Q: The target is a GCN5-related N-acetyltransferase from Clostridiaceae.

Target sequence: MNDIQFRSVKLEDLHRLKNIYTYYIENSTATFHINKISDDEMKKILFSEDNLYESFVIMDGNKIIGYVLLAPYSKREAFRISAEVTIYLDNNVTSKGIGYIALEFIEEVARKKGIRTLLSLICGENYKSVKLFEKAGFYKCAHMKNVGKKFDRILDLLIYEKELL

Starting binder sequence: MKIVRLFIFESGGEYHAFARIRRRGEHFFIFLSVDPRGNASFVLRVRRGGRDVVVESARNLRSLDRAPRTRERVRRLFRRLLRRLFR

This is the structural model for those sequences.
Amino acid sequence: MNDIQFRSVKLEDLHRLKNIYTYYIENSTATFHINKISDDEMKKILFSEDNLYESFVIMDGNKIIGYVLLAPYSKREAFRISAEVTIYLDNNVTSKGIGYIALEFIEEVARKKGIRTLLSLICGENYKSVKLFEKAGFYKCAHMKNVGKKFDRILDLLIYEKELL
Amino acid sequence: MKIVRLFIFESGGEYHAFARIRRRGEHFFIFLSVDPRGNASFVLRVRRGGRDVVVESARNLRSLDRAPRTRERVRRLFRRLLRRLFR
């Protein structure tokens, strides 16, 4: 097993992580962004003013192979016991199980921060993500049909949920 | 005892170590945090019946290494904690 490690995202990581994310924007429905995003938009994704939310790079040795983060589910204060989890791996990563390791890590970070509920918003055709989150103990709590469009194709949104108690 | 997972990382101005440990068919989860002053805290959980139960915790433990500012110092502290907990 590779020795996968995590560290907080730094500003110097911005372009590497934006490149990882842009691949999925252009080539997949693993994100609902359609067009390339700016450096400022990527900064807003990766860096929060609120220390409840945090982004981490996934390291294989000294090499960044992806990232995992906690983001607000909603800006309203009542939802601060919840967070959205997102994971993106470099498209060239061949090692199996890295997504699960990243979920294991971020769940423990969330638990330490006092977060009680994790959510993942998954495109309905993204069967690999569905399988990953189900393996990690998430369950489908919502299925919103026909709510997105990308590549001239109508898309569903699934919401997966895990309580951390 | 087998360490199945080990993460050592920095977050919130603190250094952390997390491990999942398999012992006699059970999974234990240990989360250690060390603040900049060298004060440590930990929580030990065990998974039983699909739920995690806290079985030991401590706060405000004074580290003999006053400021473990590196991954290696946190790793050494964590190894000492594991030896104490799983004799």

A: All structures and binding effects here are computed predictions, not measurements.

Q: What do the binder replacements p.Phe7Tyr and p.Phe9Ala do?

A: On the first strand, Phe7 touches target Phe6, Ile101 and Phe105, and Phe9 touches target Phe105 and Val109. The modelled interface deteriorates sharply. Tyr7 adds a hydrogen bond to target Phe105's backbone, but Ala9 misses Val109. Lost hydrophobic bulk or an awkward hydroxyl could be responsible.

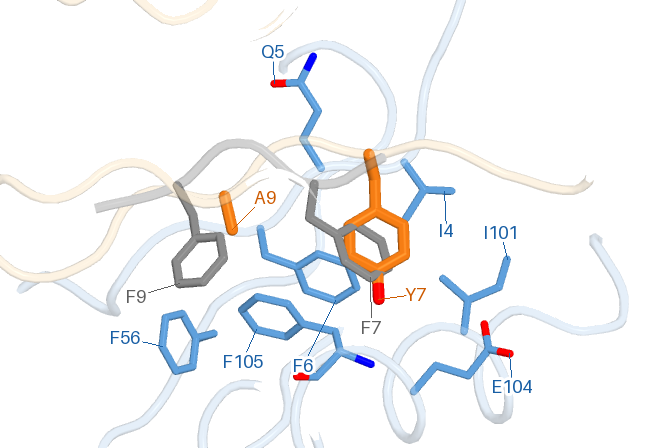
p.Phe7Tyr and p.Phe9Ala near target Phe6 and Phe105, with old side chains gray, new ones orange and target residues blue. The close-ups each come from a single predicted structure, whose polar contacts are dashed; the description keeps to bonds found in a majority of the models.

Q: What about p.Glu10Phe with p.Ser11Arg?

A: Glu10 has a backbone hydrogen bond with target Ser8; Ser11 hydrogen-bonds to target Glu54 and touches Phe56. This mutant's interface deteriorates greatly. Phe10 loses the bond, and Arg11 forms a salt bridge with Glu54 but approaches target Lys113, which may repel it.

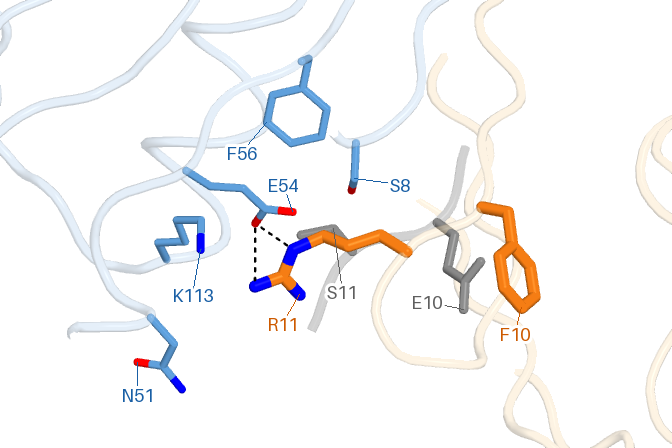
p.Glu10Phe and p.Ser11Arg near target Ser8, Glu54 and Lys113.

Q: And p.Phe9Tyr with p.Asp52Arg?

A: Phe9 lies against target Phe105 and Val109, while Asp52, on the fifth strand, grazes target Arg111. The modelled interface improves, making this the best design so far. Tyr9 also reaches target Phe6 and Phe56, and Arg52 takes over binder Arg45's salt bridge to target Glu108. Broader aromatic contact, the new charge pairing or both may help.

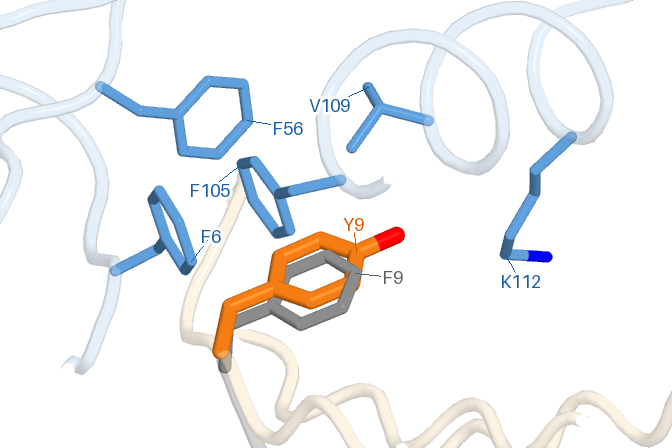
p.Phe9Tyr among target Phe6, Phe56, Phe105 and Val109.

Q: Building on that, what about p.Phe7Met, p.Tyr9Arg and p.Arg52Glu?

A: Phe7 and Tyr9 cover the hydrophobic patch around target Phe105, and Arg52 pairs with target Glu108. The interface deteriorates severely, and the binder cannot be placed reliably. Plausibly, charge suits the patch poorly and Glu108 repels another acid.

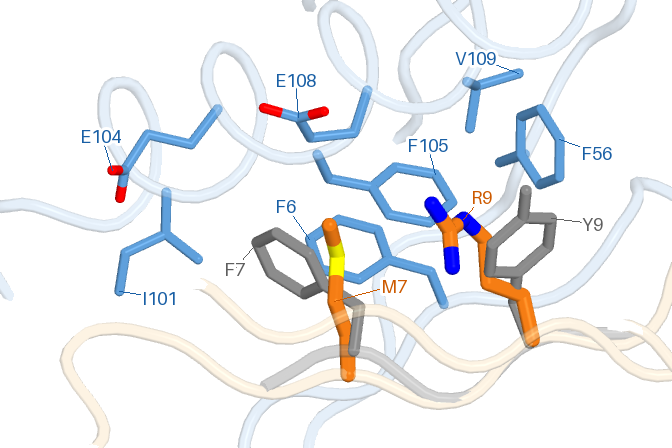
p.Phe7Met and p.Tyr9Arg, overlaid on the earlier pose, near target Phe6 and Phe105.

Q: How do p.Tyr9Trp, p.Ser11Asn and p.Arg20Ala fare?

A: Tyr9 sits on that patch, Ser11 bonds to target Glu54, and second-strand Arg20 pairs with target Glu104. The modelled interface deteriorates. Asn11 keeps its bond, but Trp9 loses target Phe6 and Ala20 gives up the salt bridge; either loss could matter.

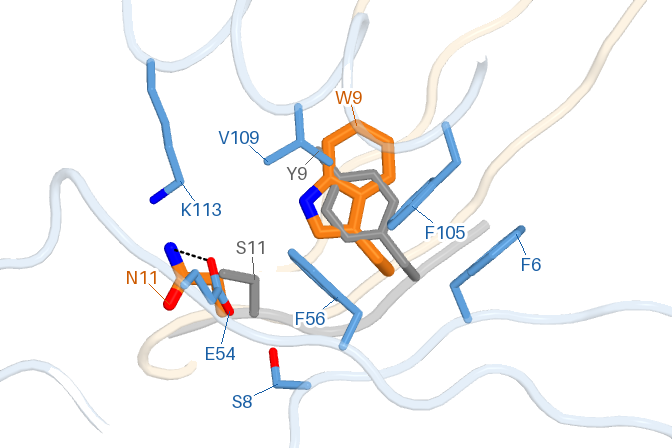
p.Tyr9Trp and p.Ser11Asn near target Glu54, Phe56 and Phe105.

Q: What follows from p.His16Phe, p.Gly50Glu and p.Arg52Tyr?

A: His16 and loop residue Gly50 skim target Lys112 and Leu165 respectively, while Arg52 pairs with target Glu108. A large deterioration follows. Phe16 rests against Lys112 and Glu50 stays peripheral, but neutral Tyr52 cannot make the salt bridge, a likely cost.

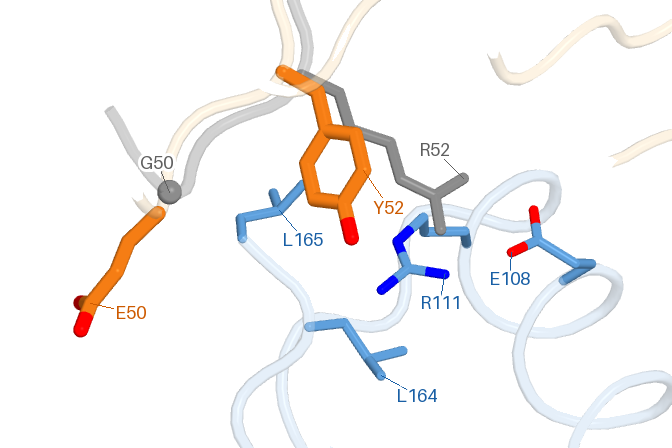
p.Arg52Tyr and p.Gly50Glu near target Glu108, Arg111 and Leu165.

Q: And p.Phe7Gln with p.Arg71Met?

A: Phe7 contacts target Phe6, Ile101, Glu104 and Phe105; Arg71, in the binder's helix, touches target Gln5. The interface deteriorates markedly. Gln7 bonds to target Ile4's backbone but leaves Ile101 and Glu104, and Met71 disengages. A polar amide probably substitutes poorly for the ring.

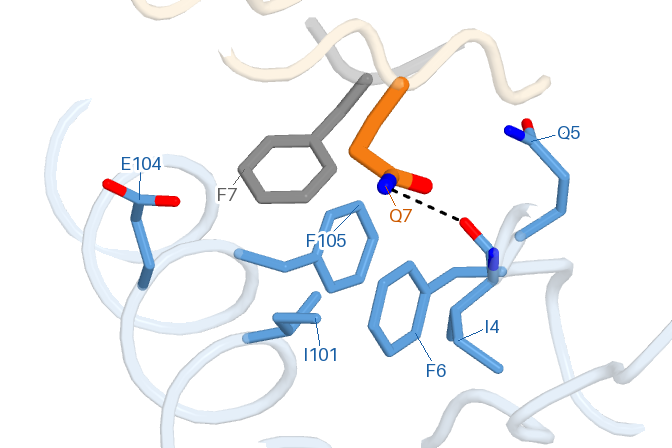
p.Phe7Gln near target Ile4, Phe6 and Phe105.

Q: What about p.Phe18Val with p.Arg71Lys?

A: Second-strand Phe18 leans on target Glu108, and Arg71 on target Gln5. The modelled interface holds about level, and neither replacement is kept. In a shifted pose, Val18 touches target Glu108 and Lys112, and Lys71 hydrogen-bonds to Gln5. New salt bridges from binder Arg5 may offset losses elsewhere.

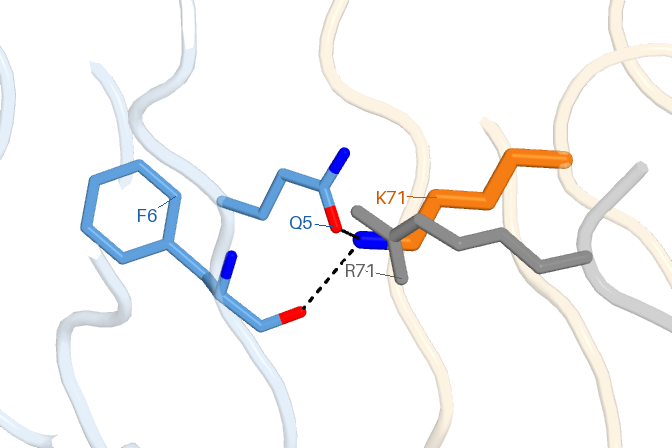
p.Arg71Lys beside target Gln5 and Phe6.

Q: How about p.Phe7Tyr, p.Arg51Ala and p.Arg75Leu?

A: Phe7 occupies the hydrophobic patch, Arg51 brushes target Leu165, and Arg75 has no lasting contact. Here the interface deteriorates steeply. Tyr7 hydrogen-bonds to target Glu104, Ala51 and Leu75 sit free, and binder Arg52 cedes its salt bridge to Arg45. Both Tyr7 mutants fare badly, suggesting an unwelcome hydroxyl, though neither isolates it.

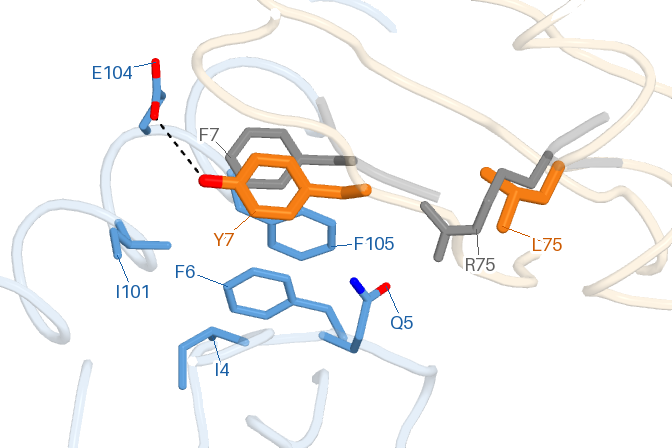
p.Phe7Tyr and p.Arg75Leu, with target Phe6, Glu104 and Phe105.

Q: What do p.Arg5Tyr, p.Ser33Thr and p.Phe78Ile do?

A: Arg5 forms a salt bridge with target Glu104, Ser33 hydrogen-bonds to target Lys112, and Phe78 lies off the interface. The deterioration is large. Tyr5 bonds to Glu104, but Thr33 loses its bond and the pose moves, separating binder Phe7 from target Phe105 and binder Tyr9 from target Val109. That disturbed packing may be the cause.

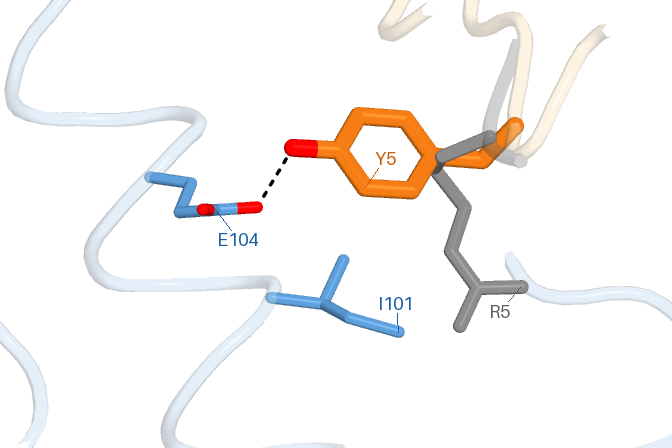
p.Arg5Tyr near target Ile101 and Glu104, with the old binder overlaid on the new pose.

Q: And p.Arg5His with p.Arg20Tyr?

A: Both arginines pair with target Glu104. The modelled interface deteriorates drastically, leaving no trustworthy placement. Removing both positive partners of that acid may be too much.

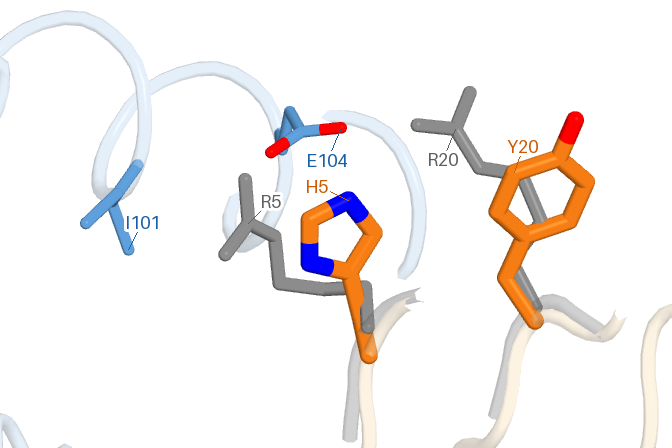
p.Arg5His and p.Arg20Tyr, overlaid on the earlier pose, near target Ile101 and Glu104.

Q: What about p.Tyr9Lys, p.Phe18Val and p.Arg71Ile?

A: Tyr9 covers the patch, Phe18 meets target Glu108, and Arg71 meets target Gln5. This interface deteriorates heavily, and its geometry is uncertain. Val18 is tolerated in an earlier mutant, so suspicion falls on lysine's charge in a hydrophobic site, or on Ile71.

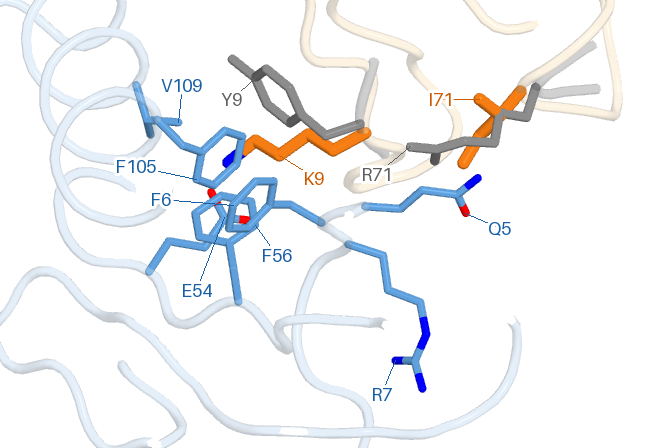
p.Tyr9Lys and p.Arg71Ile, overlaid on the earlier pose, near target Gln5, Phe56 and Phe105.

Q: How do p.Arg5Tyr, p.Glu10Asp and p.Phe31Leu fare?

A: Arg5 pairs with target Glu104, Glu10 makes backbone bonds with target Ser8, and third-strand Phe31 touches target Glu108 and Lys112. The modelled interface improves, and this becomes the best design so far. Tyr5 hydrogen-bonds to Glu104, Asp10 retains some backbone bonding, and Leu31 keeps both neighbours. Binder Glu14 and Arg45 gain salt bridges to Lys112 and Glu108 respectively, which may explain the gain, though no single replacement can be credited. Tyr5's earlier setback therefore seems to depend on its companions.

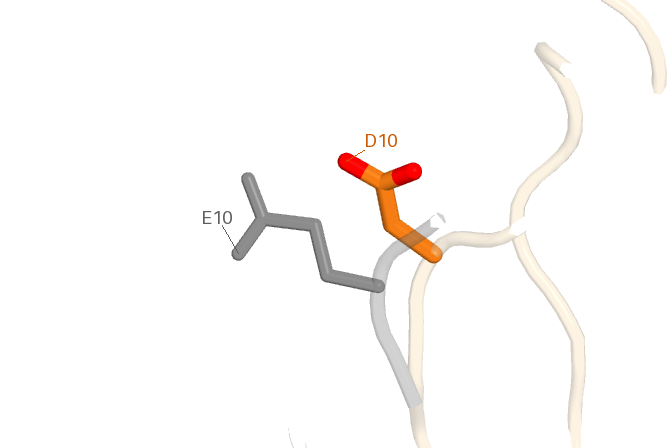
p.Glu10Asp, with no target residue near enough to draw.

Q: From there, what about p.Tyr9Phe, p.Glu14Asp and p.His16Asn?

A: Tyr9 now touches target Phe105 and Val109, while second-strand Glu14 and His16 meet target Lys112. The interface is essentially unchanged, and the mutant is set aside. Phe9 keeps those contacts and Asp14 the salt bridge, although Asn16 recedes. Tyr9's hydroxyl appears dispensable.

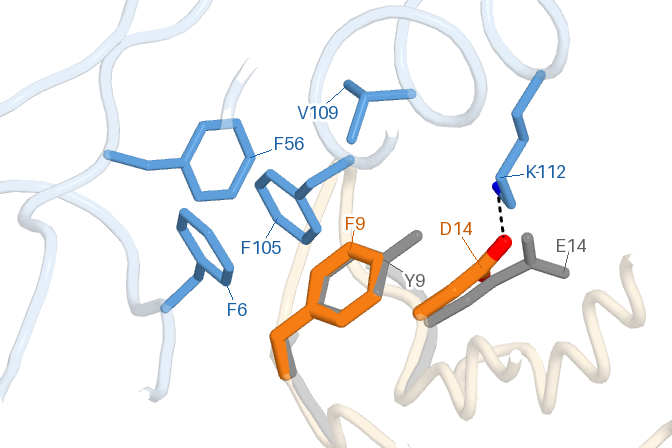
p.Tyr9Phe and p.Glu14Asp near target Phe105, Val109 and Lys112.

Q: And p.Pro68Ser with p.Leu82Ala?

A: Neither Pro68, in a loop, nor Leu82, in the helix, consistently contacts the target. The modelled interface stays much the same, presumably because the new residues also lie outside it. Neither is carried forward.

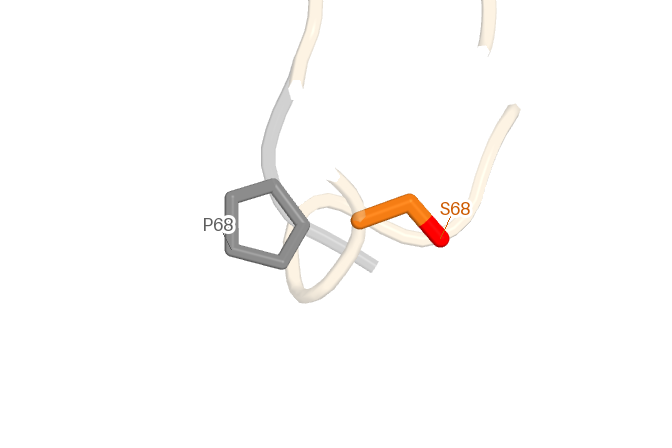
p.Pro68Ser, with the old binder overlaid on the new pose and no target residue nearby.

Q: What comes of p.Tyr9Ile with p.His16Tyr?

A: Tyr9 rests on target Phe105 and Val109, and His16 on target Lys112. The interface deteriorates severely, with no dependable contacts to explain why. Branched isoleucine may fit worse than a flat ring, or Tyr16 may be too bulky.

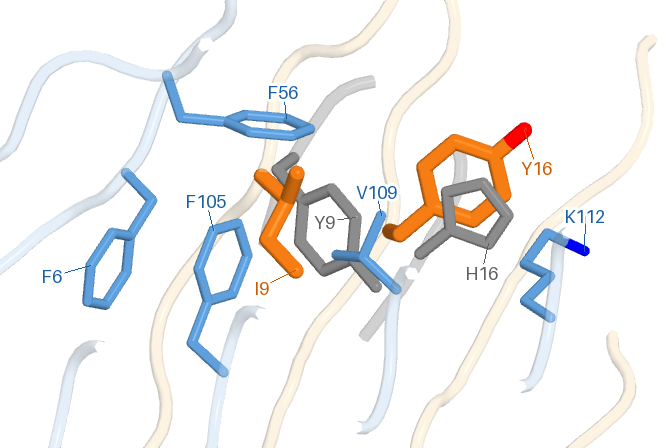
p.Tyr9Ile and p.His16Tyr near target Phe105, Val109 and Lys112.

Q: How about p.Ser11Ala with p.Glu14Phe?

A: Ser11 hydrogen-bonds to target Glu54, and Glu14 pairs with target Lys112. The modelled interface deteriorates greatly. Ala11 touches target Phe56, but both polar links vanish, and binder His16 also leaves Lys112. Nonpolar side chains seem ill suited to these charged partners.

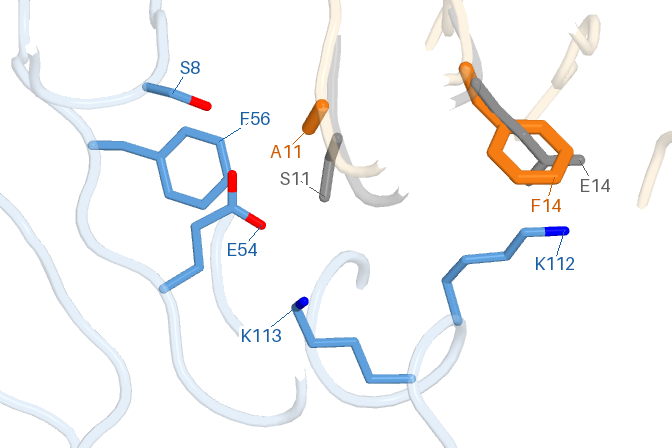
p.Ser11Ala and p.Glu14Phe near target Glu54, Phe56 and Lys112.

Q: Which design is best overall?

A: The one carrying p.Arg5Tyr, p.Phe9Tyr, p.Glu10Asp, p.Phe31Leu and p.Asp52Arg, whose confidently predicted interface improves on the start.

Its sequence: MKIVYLFIYDSGGEYHAFARIRRRGEHFFILLSVDPRGNASFVLRVRRGGRRVVVESARNLRSLDRAPRTRERVRRLFRRLLRRLFR

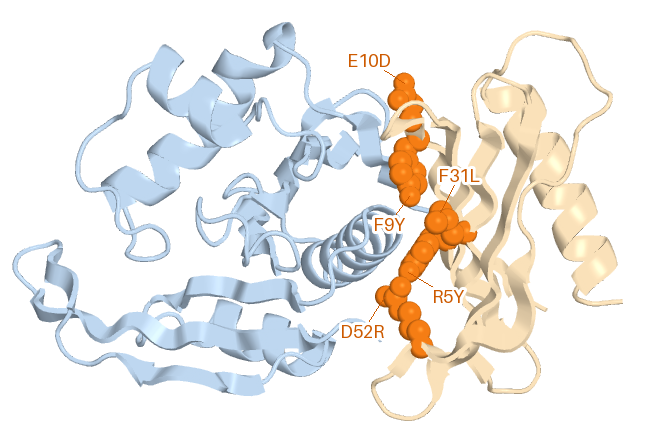
The final complex, with the target pale blue, the binder pale orange and side chains changed from the start as orange spheres.

Q: What does this target want from a binder?

A: The predictions favor aromatic rings over the target's Phe6, Ile101, Phe105 and Val109: phenylalanine at binder position 7, and tyrosine or phenylalanine at 9.

Around them, they favor polar partners for the target's charges: binder Ser11 for Glu54, an acid at position 14 for Lys112, binder Tyr5 and Arg20 for Glu104, and binder Arg45 and Arg52 for Glu108, with Arg52 also reaching target Glu107. Binder Asp10 supplies a backbone bond to target Ser8, while positions 18 and 31 lay hydrophobic side chains along the target helix and appear to tolerate smaller ones.

Every mutant combines replacements, so individual preferences are inferences. With that caution, the predictions favor avoiding polar groups at 7, nonaromatic residues at 9, arginine at 11 near target Lys113, and changes that strip target Glu104 or Lys112 of their oppositely charged partners.